Designing a nanobody against an Abi family protein

The target was an Abi family protein from Bacteroidales, possibly a single domain of it.

Target sequence: MMYRHETTIIFYNRLKKQVAREFGLPQYTYLESWIRCITVLRNCCAHHARIWNRRFALKPQLPNRLPLSWIAPTQKPIKLYHQLCTLLYMEQTITPCMDLKSSLLRLLADYPNIDLHAMGFPQGWENEPLWR

Starting nanobody, numbered sequentially along the chain: QVQLQESGGGLVQAGGSLRLSCAASGNNLGGQPFGWYRQAPGKEREFVAAIFNEDTIAYADSVKGRFTISRDNAKNTVYLQMNSLKPEDTAVYYCASIPSGYWGQGTQVTVSS

All structures and binding outcomes described here are computational predictions, not laboratory measurements.

The first candidate carried Phe52→Trp + Ser100→Lys + Gly101→Ala. The nanobody's Phe52, in CDR2, lay against the target's helical Leu105 and Ala109. In CDR3, Ser100 grazed target Pro112, and Gly101 grazed Pro112 and Asn113. The candidate was predicted to bind far worse. No reliable complex emerged, and the three mutations could not be judged separately.

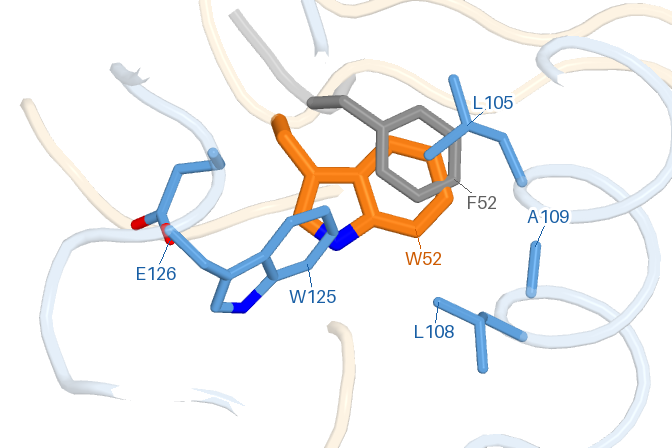
Phe52→Trp near target Leu105, Leu108, Ala109, Trp125 and Glu126, with the old side chain gray, the new one orange and target residues blue. Throughout, dashed lines are the polar contacts of just the one model drawn; the text goes by what most predictions agree on, which may be fewer bonds.

Next came Phe52→Tyr alone, adding a hydroxyl to the ring that rested on Leu105 and Ala109. Predicted binding was far worse, again without a dependable pose. A polar group may be costly on such a greasy patch.

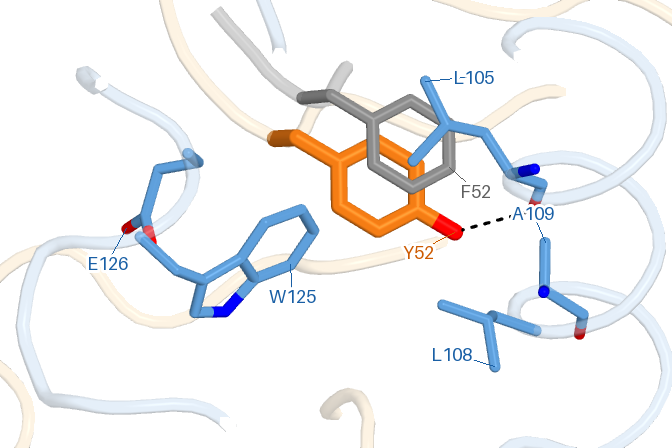
Phe52→Tyr near target Leu105, Leu108, Ala109, Trp125 and Glu126.

Gly31→Thr + Ala58→Val enlarged two small nanobody residues. Gly31, in CDR1, only brushed target Glu126, and Ala58, in CDR2, had no lasting contact. This candidate was predicted to bind better and became the parent sequence. Thr31 hydrogen-bonded to target Asn127, Val58 leaned on Arg106, and Phe52 now reached Leu108 as well. Both larger side chains plausibly filled unused space, though neither could be credited alone.

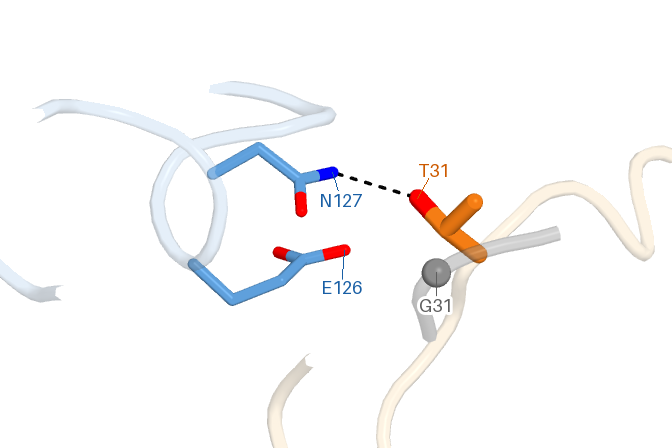
Gly31→Thr beside target Glu126 and Asn127.

Glu54→Tyr replaced a CDR2 acid that formed a salt bridge with Arg132, the target's last residue. The result was predicted to bind far worse, and it could not be placed on the target with confidence. Losing the charge pair was a likely cause.

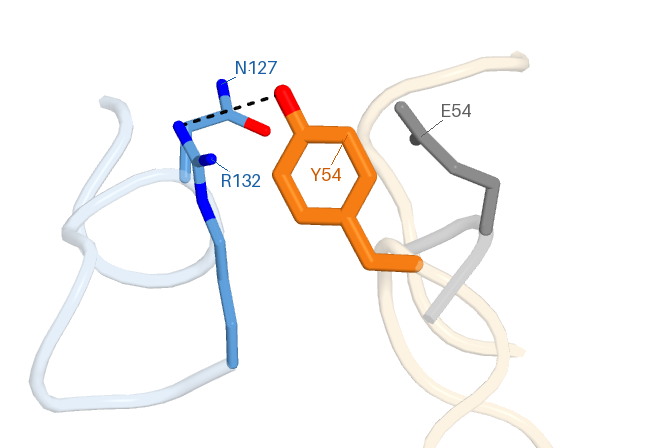
Glu54→Tyr with target Asn127 and Arg132.

Glu54→Asp kept the negative charge facing Arg132 but shortened the side chain by one carbon. It too was predicted to bind far worse, with no trustworthy pose. Charge alone was apparently not enough, and the salt bridge may have needed glutamate's reach.

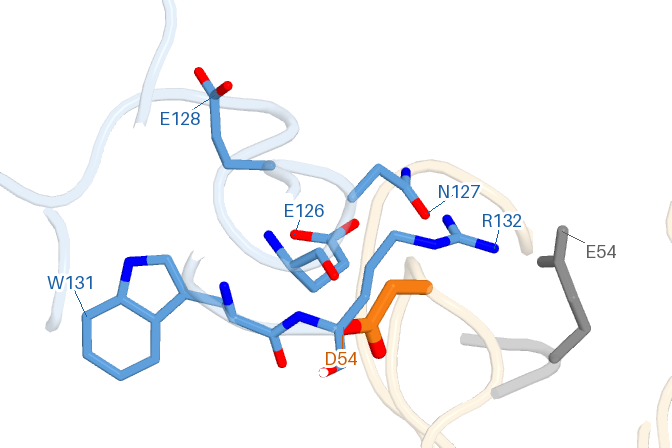
Glu54→Asp laid onto the parent's pose, with target Glu126, Asn127, Glu128, Trp131 and Arg132.

Phe52→Trp was then tried by itself, on a parent whose Phe52 touched target Leu105, Leu108, Ala109 and Trp125. The prediction was for worse binding. Tryptophan met the same four residues, while the nanobody's Asn53 lost its contact with Arg132. The larger ring found no new partner and may have nudged the loop out of place.

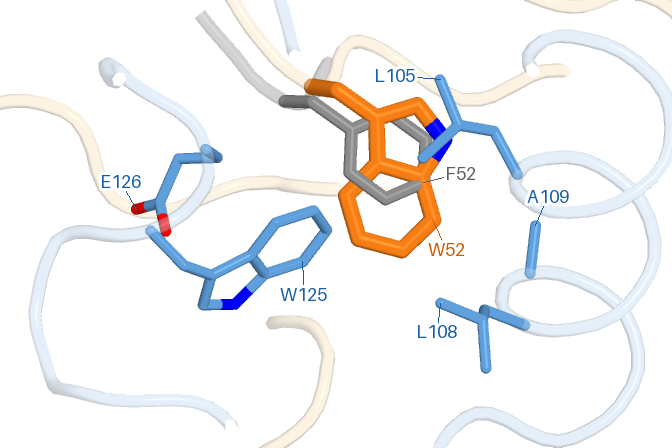
Phe52→Trp among target Leu105, Leu108, Ala109, Trp125 and Glu126.

The next candidate was Thr31→Asn + Asn53→Gly. Thr31 had its hydrogen bond to target Asn127, while Asn53, in CDR2, bonded to the backbone of Glu126 and rested on Arg132. Predicted binding was about the same, and the parent was kept. Both new residues merely skimmed Glu126 and Asn127, and the nanobody's Asp55 lost its salt bridge to Arg132. These polar contacts seemed less important than their appearance suggested.

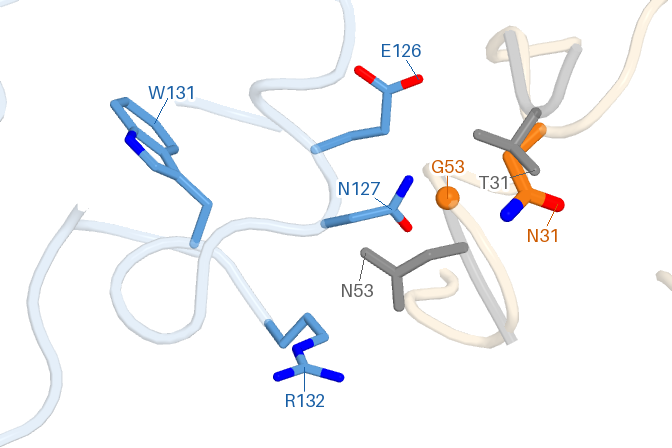
Thr31→Asn + Asn53→Gly near target Glu126, Asn127, Trp131 and Arg132.

Ala50→Ser + Phe52→Tyr added two hydroxyls to CDR2, where Ala50 just reached target Ala109 and Phe52 covered the hydrophobic patch around it. This pair was predicted to bind far worse and gave no convincing complex. That echoed the earlier result with Tyr52 alone, leaving the serine's effect unknown.

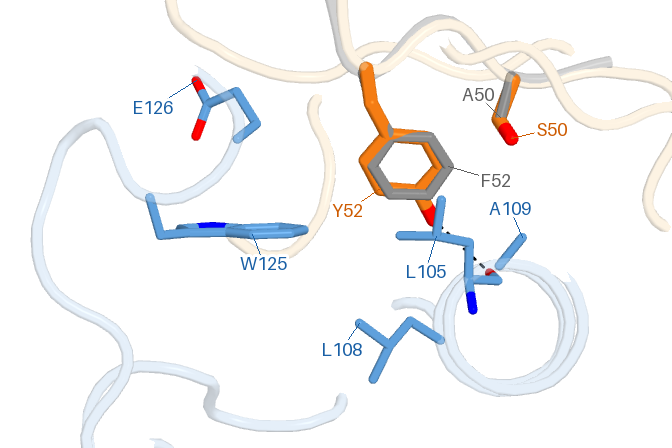
Ala50→Ser + Phe52→Tyr near target Leu105, Leu108, Ala109, Trp125 and Glu126.

In CDR3, Pro99→Asn changed a residue that sat against target Leu116. Binding was predicted to be better, and this became the parent sequence. Asn99 still touched Leu116, and the neighbouring Ile98 gained contact with target Leu108. Removing proline's rigid ring perhaps allowed the loop to settle more closely.

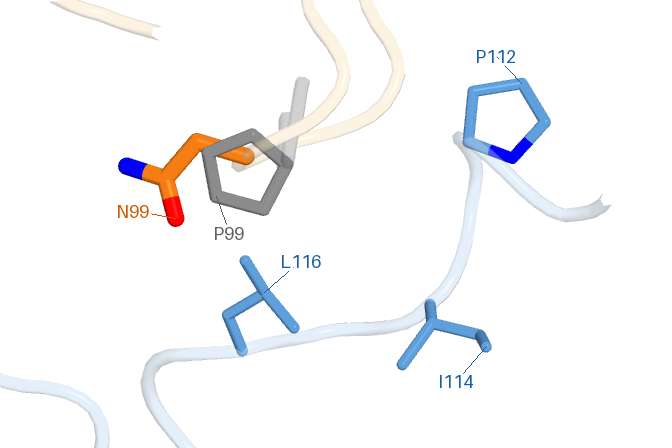
Pro99→Asn beside target Pro112, Ile114 and Leu116.

Phe52→Tyr + Glu54→Tyr + Ser100→Tyr altered the ring on the hydrophobic patch, the acid paired with Arg132, and a serine at the edge of target Pro112. The candidate was predicted to bind worse. Tyr52 hydrogen-bonded to the backbone of Leu105 and Ala109 and still lay against Leu105 and Trp125, but no longer against Leu108 or Ala109. Tyr54 rested on Arg132, and Tyr100 hardly met Pro112. Elsewhere in the nanobody, Asn53 shifted its packing from Arg132 to Glu126, Asp55 lost its salt bridge, and Ile98 left Leu108. The new hydrogen bonds apparently did not repay the lost packing and charge pairing.

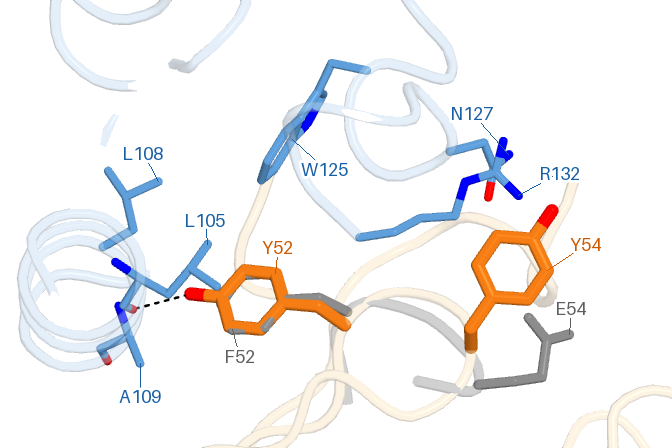
Phe52→Tyr + Glu54→Tyr with target Leu105, Leu108, Ala109, Trp125, Asn127 and Arg132.

Phe52→Tyr + Glu54→Tyr changed the same two CDR2 residues, on the patch and at Arg132, while leaving Ser100 alone. Worse binding was again predicted. Tyr52 bonded to the backbone of Leu105 and packed against Leu105 and Trp125, while Tyr54 lay on Asn127 and Arg132. The nanobody's Asn53, Thr56 and Val58 picked up contacts, but both salt bridges went, along with Ile98's contact with Leu108 and framework Trp103's hydrogen bond to target Asn113. Tyr100 was thus not needed for the decline. The contacts did not explain why the two tyrosines together cost less than either had alone in earlier parents.

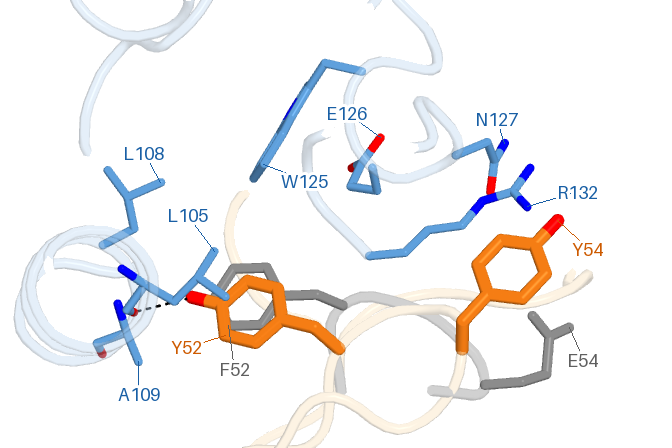
Phe52→Tyr + Glu54→Tyr with target Leu105, Leu108, Ala109, Trp125, Glu126, Asn127 and Arg132.

Asp55→Ile + Thr56→Val + Asn99→Gly spanned two loops. Asp55 formed a salt bridge with target Arg132, Thr56 lightly touched Leu105, Trp131 and Arg132, and Asn99 lay on Leu116. This candidate was predicted to bind better and took over as the parent sequence. Ile55 and Val56 both packed against Arg132, whose long side chain offers a nonpolar surface as well as a charge. Gly99 made backbone-to-backbone hydrogen bonds with Pro112 and Leu116, and the nanobody's Ala96 replaced Ile98 against Pro112. Glycine may have let the two backbones approach, but the gain could not be assigned to any one mutation.

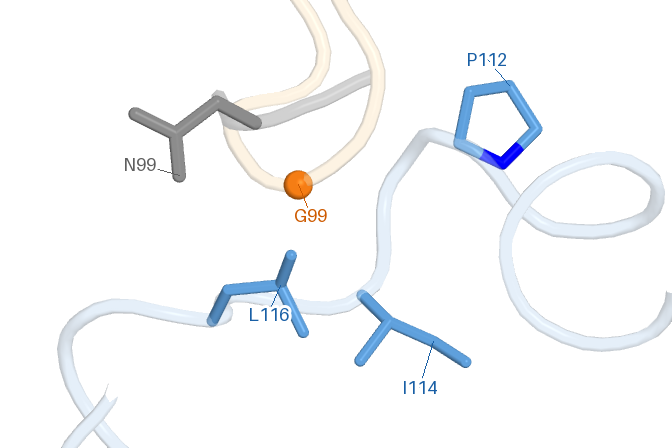
Asn99→Gly beside target Pro112, Ile114 and Leu116.

Thr31→Arg + Asn53→Tyr + Gly101→Thr introduced three larger side chains. In this parent, Thr31 hydrogen-bonded to target Glu126 and Asn127, Asn53 bonded to the Glu126 backbone and touched Arg132, and Gly101 shared a backbone hydrogen bond with Pro112. Predicted binding became far worse. Arg31 only skimmed its neighbours, Tyr53 lay on Asn127 and Arg132, and Thr101 touched Asn113, so the hydrogen bonds at all three positions were gone. Ile55 left Arg132 and Ala96 left Pro112, although Val58 gained Arg106 and Ile98 regained Pro112. Since positions 31 and 53 had tolerated losing their bonds before, added bulk or the change at Gly101 seemed the likelier cause.

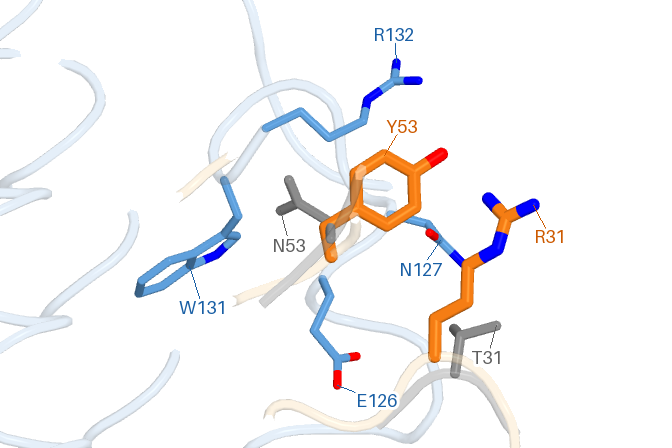
Thr31→Arg + Asn53→Tyr near target Glu126, Asn127, Trp131 and Arg132.

Val56→Phe put an aromatic ring where valine rested on Arg132. The candidate was predicted to bind about as well as the parent, which stayed in place. Phe56 reached target Lys101, Ser102 and Leu105 as well as Arg132. Ile98 regained Pro112, but the nanobody's Pro33 lost Glu126 and Ala96 lost Pro112. Gains in one place may simply have been offset in another.

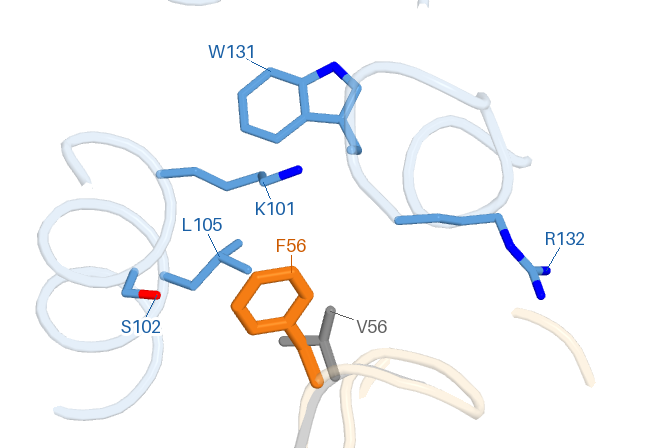
Val56→Phe with target Lys101, Ser102, Leu105, Trp131 and Arg132.

Ile98→Asp placed a charge on the CDR3 residue that packed against target Leu108 and Ala109. It was predicted to bind far worse. The nanobody adopted a different pose, with Asp98 against target Tyr12. Burying a carboxylate on the original nonpolar surface was probably too costly.

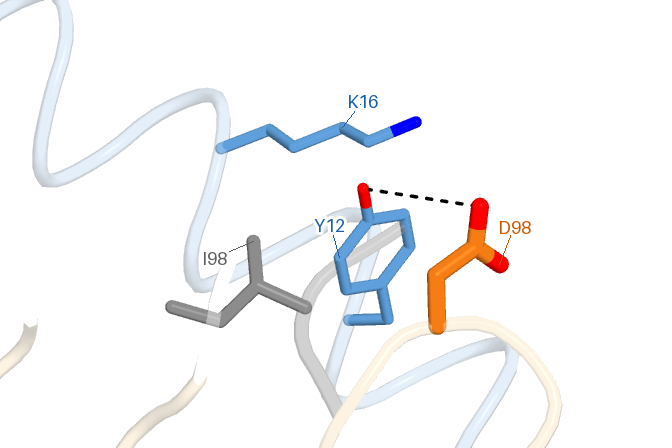
Ile98→Asp near target Tyr12 and Lys16, with the parent laid onto the new pose.

Thr31→Asn, this time alone, replaced the residue hydrogen-bonded to target Glu126 and Asn127. Predicted binding was essentially unchanged, and the parent was retained. Asn31 only brushed those two residues, again suggesting that the threonine's bonds contributed little.

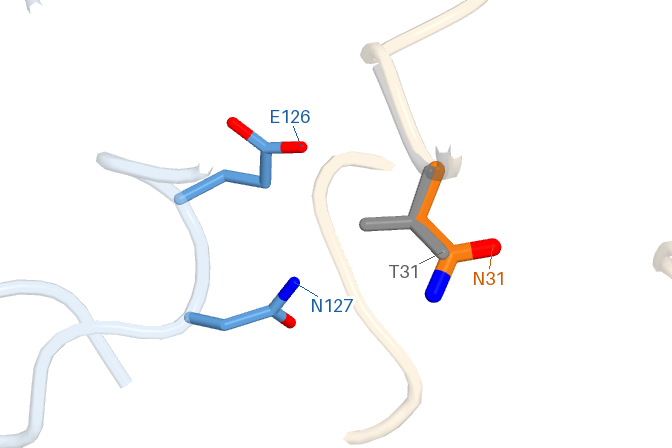
Thr31→Asn beside target Glu126 and Asn127.

The best design overall therefore carried Gly31→Thr + Asp55→Ile + Thr56→Val + Ala58→Val + Pro99→Gly. It was predicted to bind far better than the starting nanobody, with moderate confidence in the modelled interface.

Final sequence: QVQLQESGGGLVQAGGSLRLSCAASGNNLGTQPFGWYRQAPGKEREFVAAIFNEIVIVYADSVKGRFTISRDNAKNTVYLQMNSLKPEDTAVYYCASIGSGYWGQGTQVTVSS

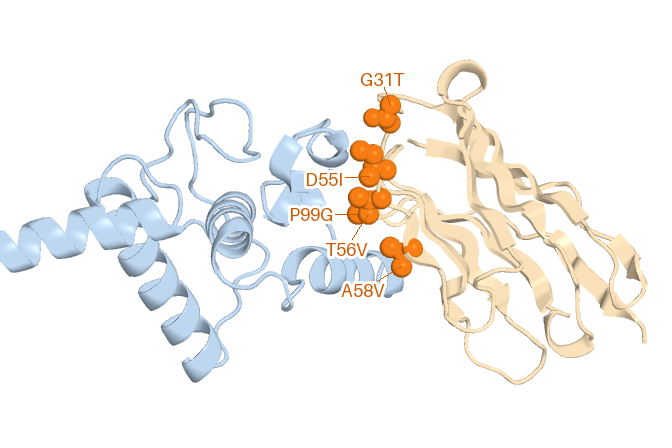
The final complex, with the target pale blue, the nanobody pale orange and the side chains that differ from the start as orange spheres.

The predictions favored a nonpolar core over the target's Leu105, Leu108, Ala109 and Trp125, supplied by the nanobody's Phe52 and Ile98. Framework residues surrounded it in the model, with Phe47 on Arg106 and Ala109, Tyr37 bonded to the Ala109 backbone, and Trp103 against Pro112 and Asn113. These were never varied. At target Arg132, the predictions favored one full-length acid, Glu54, and accommodated hydrophobic neighbours at positions 55 and 56. Along target Pro112 to Leu116, they favored a CDR3 without proline at 99, and the best design had glycines at 99 and 101 pairing backbone to backbone.

Predicted binding tolerated asparagine at 31, glycine at 53 alongside it, and phenylalanine at 56. The changes to avoid were tyrosine or tryptophan at 52, aspartate or tyrosine at 54, a negative charge at 98, and larger residues introduced together at 31, 53 and 101.